The target is a YhcH/YjgK/YiaL family protein from Gammaproteobacteria: MIAGNLDTLKLATLPDALWAILSAPGMSLAELNALPEGRYQPEGAEWFYNIGTVNTAPRATRHTEFHSNYLDIQLILEGEEIIGYGLNDVHGQPATERKPDLYILDNPEVPHQIHLRAGDFVTFYPGEAHQALCAINDNPAPVKKAVFKIPVTLL

The starting binder is a 125-residue nanobody (VHH): QVQLVESGGGSVQAGGSLRLSCAASGRDFSKYNFAWFRQAPGKERENVAVILGRDGSTYYAESVKGRFTISRDNAKNTVYLQMNSLKPEDTAVYYCAANPPKQSGIDDPEFVPYWGQGTQVTVSS

This is the structural model for those sequences.
């Protein structure tokens, strides 16, 4: 799990593959916000990203998930989000695969949280549990995000 | 396995009240999380209210806070939505929803396994 901000990207000390993605032309906060919502995949890339607006919800109502094959970069474009997270690898804990490469944990333990605002990002490696779209003060609000999916084979 | 049947919908003038009921059948419903969702024409289904099985905590969409109340009666296996001070914007089909307590996610329709068939609420000016 790595957290940072696009305006101070070098402070995040990203692995080279992730640095190349977020430092590329067109990846500023203003440029990403100018794009229509939808799915984007540069020509020849095995990674892709989705830009969309979703609503946050009270943390107690949110599921906790992990992935096995993809790294997530979750980047806030507008609004705010709390993400609950744990620091342990949760592979092998009781879970249900609800979609390809999306596992929902039974009785999750995510003791930490991070509050993200526009330009902030966080990475979740395979096996890193995260409880996304948690509302500020349990008060639902829209948040616009760019979510990157990077195959672990690129790292 | 849970089956859910909504009732109590209808037409009402703005400022009026309605009480929706959701009759639940199946085992261990007292431990289930329940929610009300609504879907207006041309819009996506949205969460309106939640009641958690573990501690009875309730949560509401901002648009209905102070006007709507979710409650449950374990003796009758029924969940209620009391809707007061109704506005034309509350016009929608209202759905009862449930999931078991071991996995949260009752706010997100993609992660909810049990749904009723819906009941229409129409609020006229």
């Amino acid at each position: 799990m790595i957290a940072g901000n696009l305006d101070t990207l070098k402070l995040a000390t990203l692995p080279d593959a992730l640095w190349a993605i977020l430092s590329a032309p067109g990846m500023s906060l203003a440029e990403l916000n100018a794009l229509p919502e939808g799915r984007y995949q540069p020509e020849g890339a095995e990674w892709f990203y989705n830009i969309g607006t979703v609503n946050t919800a009270p943390r107690a109502t949110r599921h906790t998930e992990f992935h096995s094959n993809y790294l997530d970069i979750q980047l806030i474009l507008e609004g705010e989000e709390i993400i609950g997270y744990g620091l342990n690898d949760v592979h092998g804990q009781p879970a249900t695969e609800r979609k390809p490469d999306l596992y929902i944990l039974d009785n999750p333990e995510v003791p930490h949280q991070i509050h993200l605002r526009a330009g902030d990002f966080v990475t979740f490696y395979p096996g890193e549990a995260h409880q996304a779209l948690c509302a500020i003060n349990d008060n639902p609000a829209p948040v616009k995000k760019a979510v990157f999916k990077i195959p672990v084979t690129l790292l | 396995q849970v089956q859910l049947v909504e009732s109590g919908g209808g037409s009402v003038q703005a400022g009026g009240s309605l009480r929706l009921s959701c009759a639940a059948s199946g085992r261990d419903f007292s431990k289930y999380n329940f929610a009300w969702f609504r879907q207006a024409p041309g819009k996506e289904r949205e969460n309106v209210a939640v009641i958690l099985g573990r501690d009875g905590s309730t949560y509401y969409a901002e648009s209905v806070k102070g006007r709507f109340t979710i409650s449950r009666d374990n003796a009758k296996n029924t969940v209620y939505l009391q809707m007061n001070s109704l506005k034309p914007e509350d016009t929608a089909v209202y759905y009862c929803a449930a999931n078991p307590p071991k996995q949260s996610g009752i706010d997100d329709p993609e992660f909810v396994p049990y749904w009723g068939q819906g009941t229409q609420v129409t609020v006229s000016s």

Numbering is sequential along each chain, with no antibody scheme applied. Every structure and binding effect described here comes from computation, not from experiment.

The site combines two stretches of the target: A57 to H63, including a short helix at A60 and T61, and the strand and loop residues from R98 to D106. In the starting model, the nanobody's V50 and Y59, both in CDR2, rest against the first stretch, while CDR3 spans both. The starting design is the initial running best.

## Variant 1: R54→P/I106→R

With R54→P in CDR2 and I106→R in CDR3, the design ranks far lower. Binder R54 only grazes target A60, whereas binder I106 lies against target T61 and shares a backbone hydrogen bond with it. The variant cannot be placed reliably on the target. Proline may distort CDR2, or arginine may be unwelcome near target R62, but the two effects can't be separated.

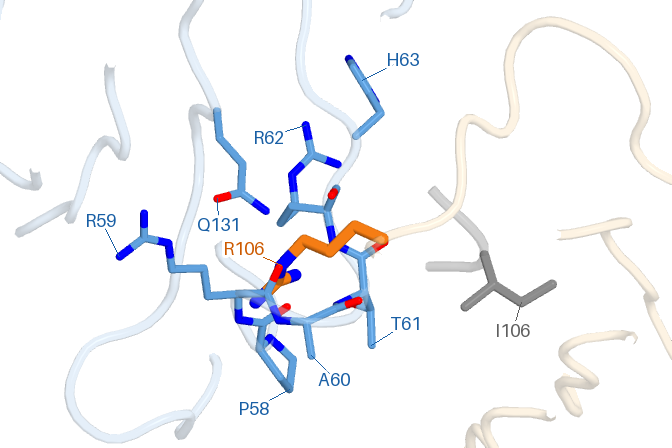
I106→R overlaid on the earlier pose near target T61, R62 and H63, with the old side chain gray, the new one orange and target residues blue. The close-ups each come from a single predicted structure, whose polar contacts are dashed; some don't hold up in repeat predictions, and the text doesn't count them.

## Variant 2: K102→S/Q103→D

The CDR3 pair K102→S/Q103→D comes out far behind in the prediction. Originally, binder K102 leans on target D106, and binder Q103 hydrogen-bonds to that aspartate while touching target I104. No convincing complex emerges after the change. Removing a positive charge and adding a negative one beside an acidic residue is a plausible cause, though neither mutation is tested alone.

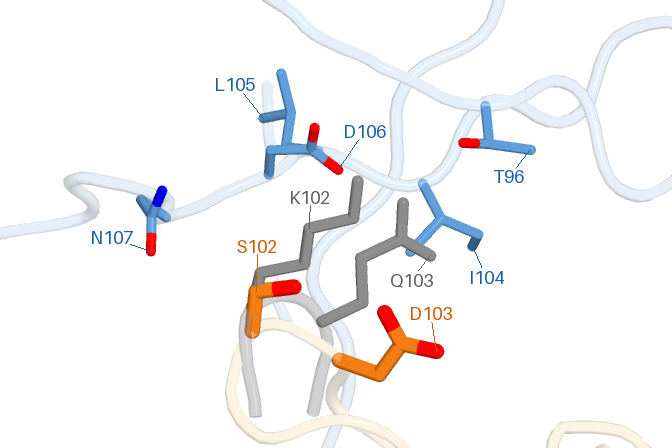
K102→S/Q103→D overlaid on the earlier pose, with target I104, D106 and N107.

## Variant 3: K102→R

Predicted affinity is lower with K102→R. The binder's lysine sits against target D106, while the arginine hydrogen-bonds to target N107 instead. The charge is conserved, so the new bond apparently does not repay the lost packing in this version of CDR3.

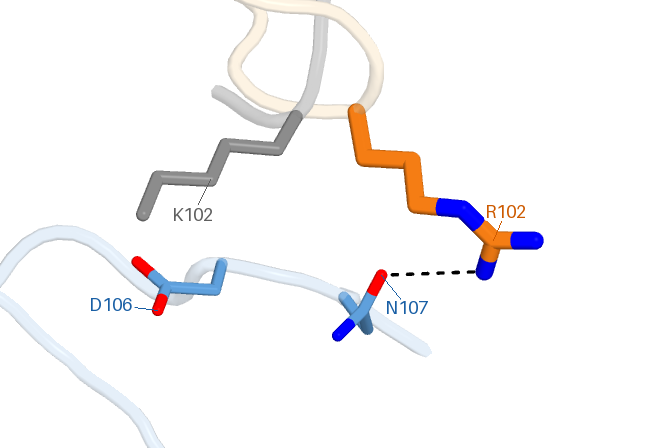
K102→R beside target D106 and N107.

## Variant 4: Y59→H

Y59→H, in CDR2, makes the modelled interaction much weaker. The binder's tyrosine covers target P58, A60 and T61, and with histidine the binding pose becomes uncertain. A smaller, more polar ring is probably a poor cover for this largely nonpolar patch.

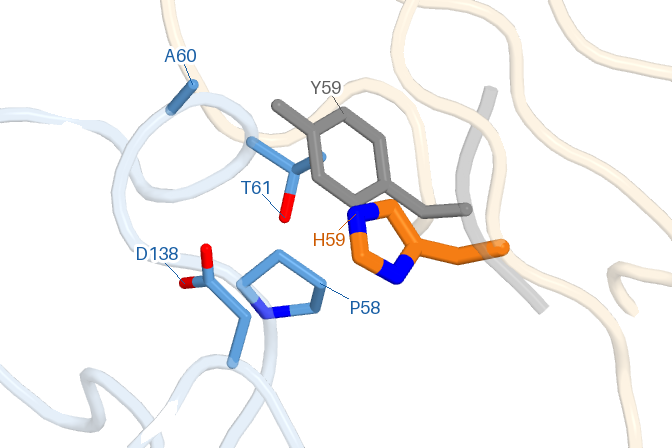
Y59→H with target P58, A60, T61 and D138.

## Variant 5: S104→D

The CDR3 mutation S104→D ranks far below the running best. Binder S104 hydrogen-bonds to the backbone of target A60, and the aspartate version has no dependable pose. A carboxylate cannot donate a hydrogen bond as a hydroxyl can, and it may also be too large for a spot so near the target backbone.

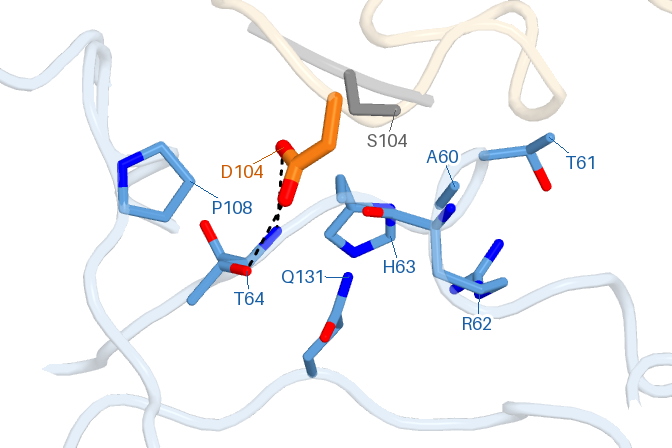
S104→D near target A60, T61, R62 and H63.

## Variant 6: L52→I

For L52→I in CDR2, predicted affinity is much lower. Binder L52 just brushes target A60, yet its isomer leaves the complex poorly defined. So light a contact does not explain the result. Branching closer to the backbone might disturb the nanobody's own loop packing.

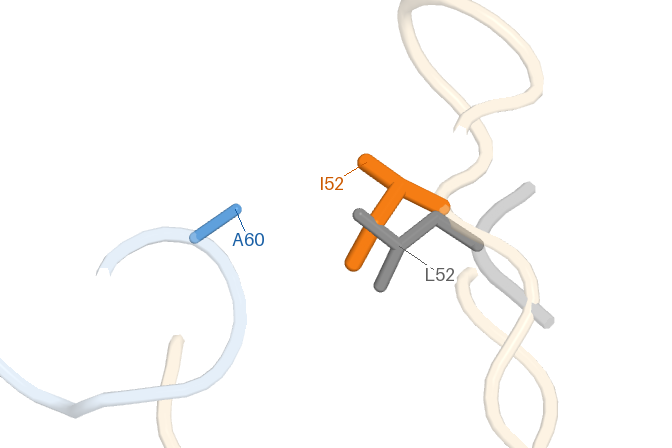
L52→I next to target A60.

## Variant 7: S104→L

S104→L also comes out far behind in the prediction. Leucine cannot reproduce the binder serine's hydrogen bond to target A60, and no trustworthy pose is found. Since charged and hydrophobic replacements both fare badly, crowding or loss of the hydroxyl could be responsible.

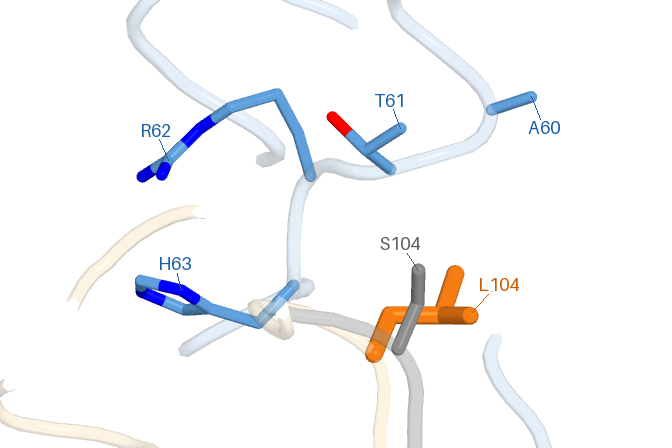
S104→L with target A60, T61, R62 and H63.

## Variant 8: S104→G

The modelled interaction gets stronger with S104→G. The binder gives up its side-chain hydrogen bond to target A60, and the glycine makes only glancing contact with target T61, R62 and H63. The hydroxyl is therefore dispensable, which points to size as the trouble with aspartate and leucine. Glycine may also let CDR3 bend more comfortably. This variant becomes the running best.

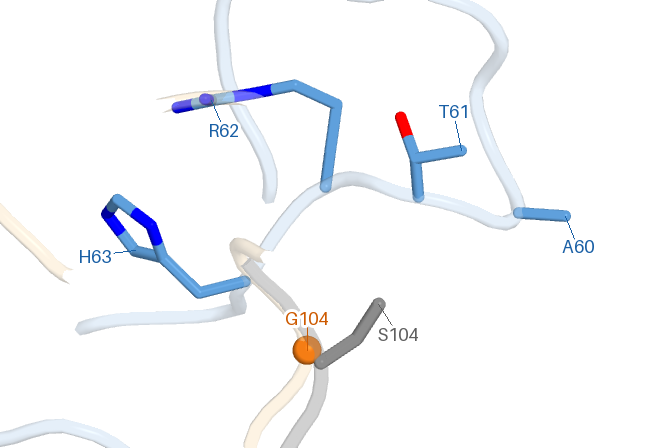
S104→G alongside target A60, T61, R62 and H63.

## Variant 9: L52→F/G105→Y

Combining L52→F in CDR2 with G105→Y in CDR3 gives a design that ranks far lower. In the running best, binder L52 now packs against target A60, and binder G105 forms a backbone hydrogen bond with target T61. With the two rings added, the model finds no reliable docking arrangement. Either could crowd the target helix, and tyrosine may also disallow a backbone shape open to glycine.

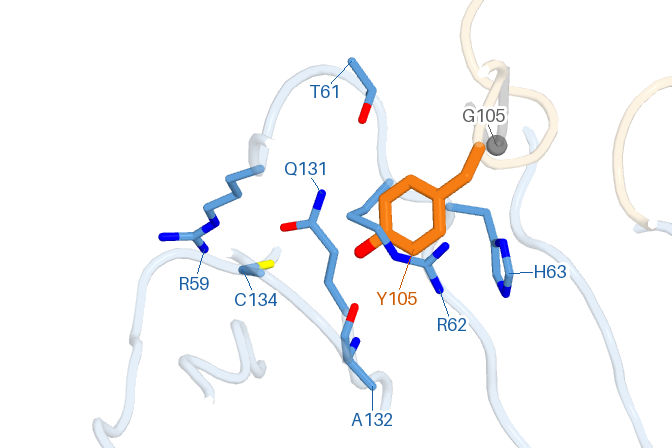
G105→Y overlaid on the earlier pose, near target T61, R62 and H63.

## Variant 10: K102→R

When K102→R is repeated on the design carrying G104, predicted affinity is essentially unchanged. The binder lysine's packing against target D106 gives way to light arginine contacts with target L105, D106 and N107. The same mutation was costly earlier, so its effect seems to depend on the surrounding loop. It helps in neither setting, and the lysine stays.

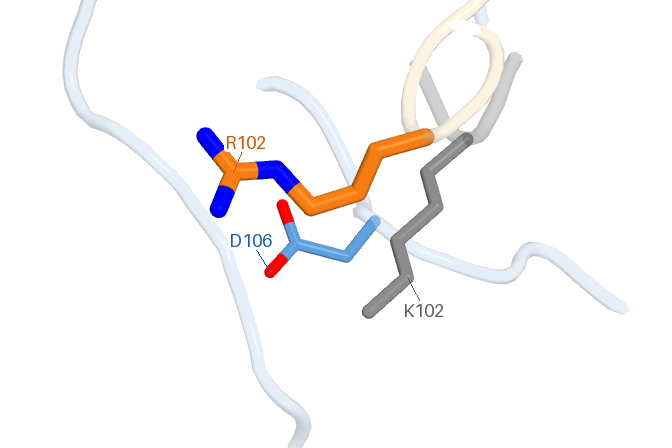
K102→R near target D106.

## Variant 11: L52→Y

L52→Y puts the design far behind in the prediction. The binder leucine's contact with target A60 is replaced by no clear binding mode at all. Tyrosine may simply be too big, but isoleucine also fared badly, so this CDR2 position seems sensitive to shape as well as volume.

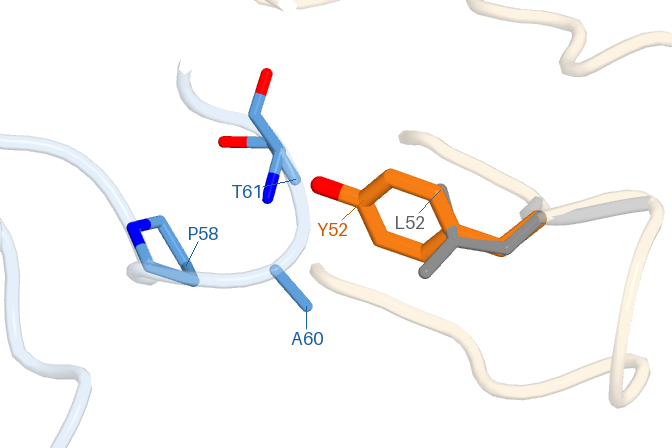
L52→Y overlaid on the earlier pose, with target P58, A60 and T61.

## Variant 12: S57→K/Q103→R

With S57→K in CDR2 and Q103→R in CDR3, the variant ranks higher. Binder position 57 makes no lasting target contact as either serine or lysine. In the running best, binder Q103 hydrogen-bonds to target T96 and D106 and rests on target I104. Arginine keeps the T96 and I104 contacts and engages target D106 through both a salt bridge and a backbone hydrogen bond. Elsewhere, a hydrogen bond from binder D107 to target T61 disappears.

The new charge pairing is the likelier source of the gain, but no variant isolates it. Both mutations enter the running best.

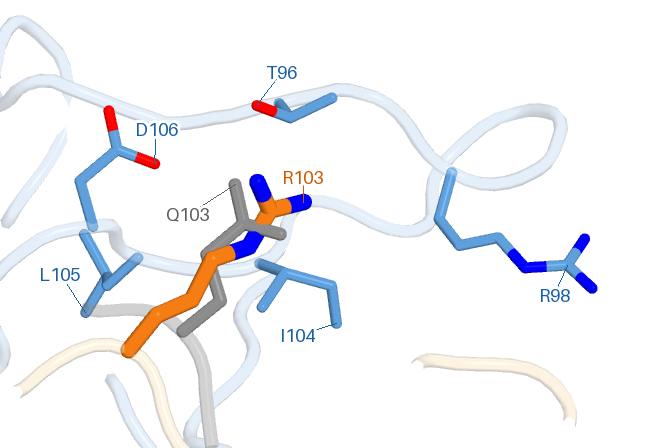
Q103→R with target T96, R98, I104 and D106.

## Variant 13: D107→S

Predicted affinity is far lower after D107→S in CDR3. Binder D107 forms a salt bridge with target R62 and packs against target A57 and T61, whereas serine offers only a hydrogen bond to T61. Binder R103 also loses its backbone bond to target D106. The aspartate probably both complements the target's charge and helps hold CDR3 in register.

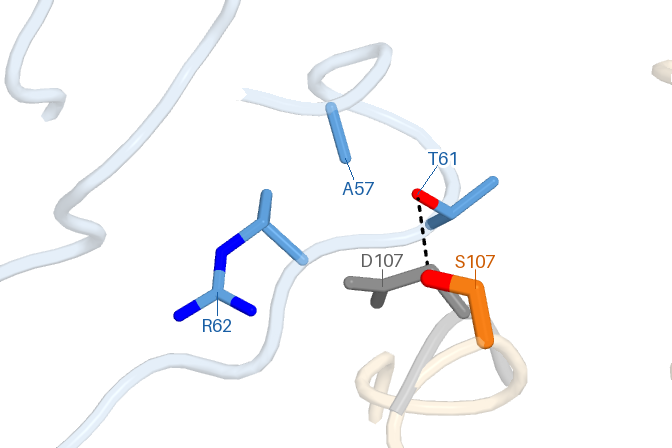
D107→S among target A57, T61 and R62.

## Variant 14: K102→H/G104→W

The modelled interaction gets much weaker with K102→H/G104→W, both in CDR3. At this stage binder K102 rests against target N107, and binder G104 skims target T61 to H63. The variant has no credible pose. Tryptophan is the natural suspect given the other results at binder position 104, although histidine's share is unknown.

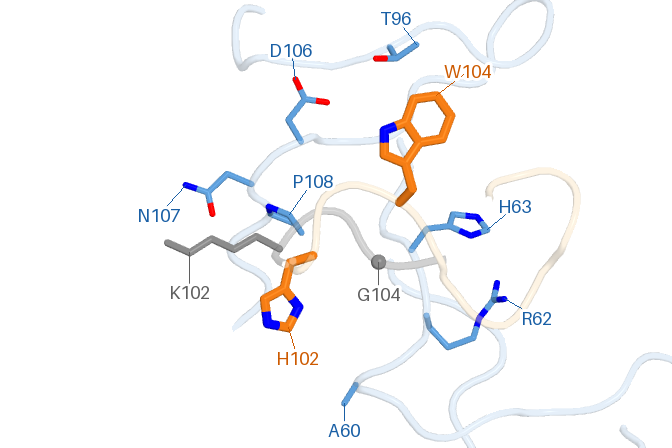
K102→H/G104→W overlaid on the earlier pose, with target A60, R62, H63, D106 and N107.

## Variant 15: P113→D

P113→D, near the end of CDR3, comes out ahead in the prediction. The binder's proline has no persistent target contact, while the aspartate forms a salt bridge with target R98. This probably extends the interface, and it may offset repulsion between target R98 and nearby binder R103. The mutation is kept.

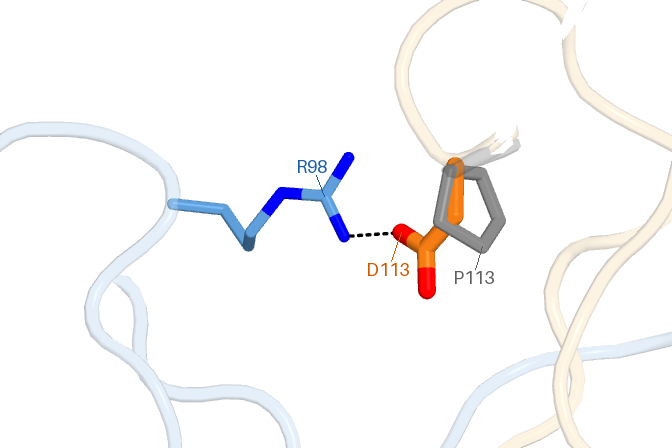
P113→D beside target R98.

## The final design

The best design overall carries S57→K/Q103→R/S104→G/P113→D. It ranks far higher than the start, and its interface is predicted with confidence.

Final sequence: QVQLVESGGGSVQAGGSLRLSCAASGRDFSKYNFAWFRQAPGKERENVAVILGRDGKTYYAESVKGRFTISRDNAKNTVYLQMNSLKPEDTAVYYCAANPPKRGGIDDPEFVDYWGQGTQVTVSS

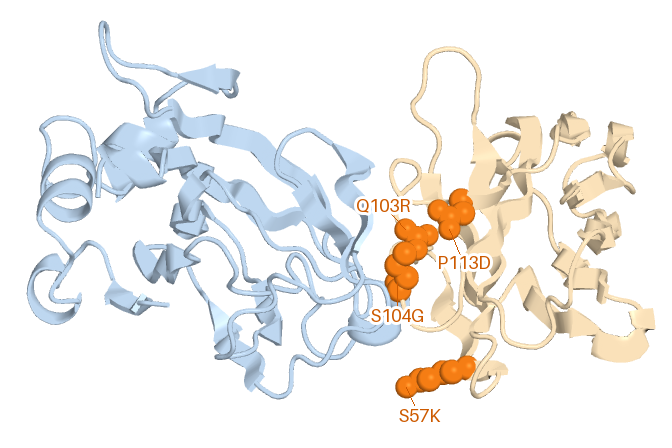
The final complex, with the target pale blue, the binder pale orange and side chains that differ from the start as orange spheres.

## What this target wants

Around the target's A60–T61 helix, the predictions favor a close fit. Binder G105 and I106 hydrogen-bond to target T61 through their backbones, while binder V50 and Y59 supply packing. The models prefer tyrosine to histidine at binder position 59, leucine at 52, and glycine at 104.

They also favor matched charges: acidic binder residues at 107, 110 and 113 facing target R62, K99 and R98, respectively, and probably arginine at binder position 103 beside target D106. Lysine is at least as good as arginine at binder position 102. Binder F111 provides an aromatic contact with target H63, R98, L102 and I104, though it and E110 are never varied.

On this computed evidence, avoid enlarging binder residue 104, reshaping L52 or stripping the charge from D107. Bulk at binder position 105, arginine at 106 and acid at 103 also look risky, but each appears only alongside another mutation.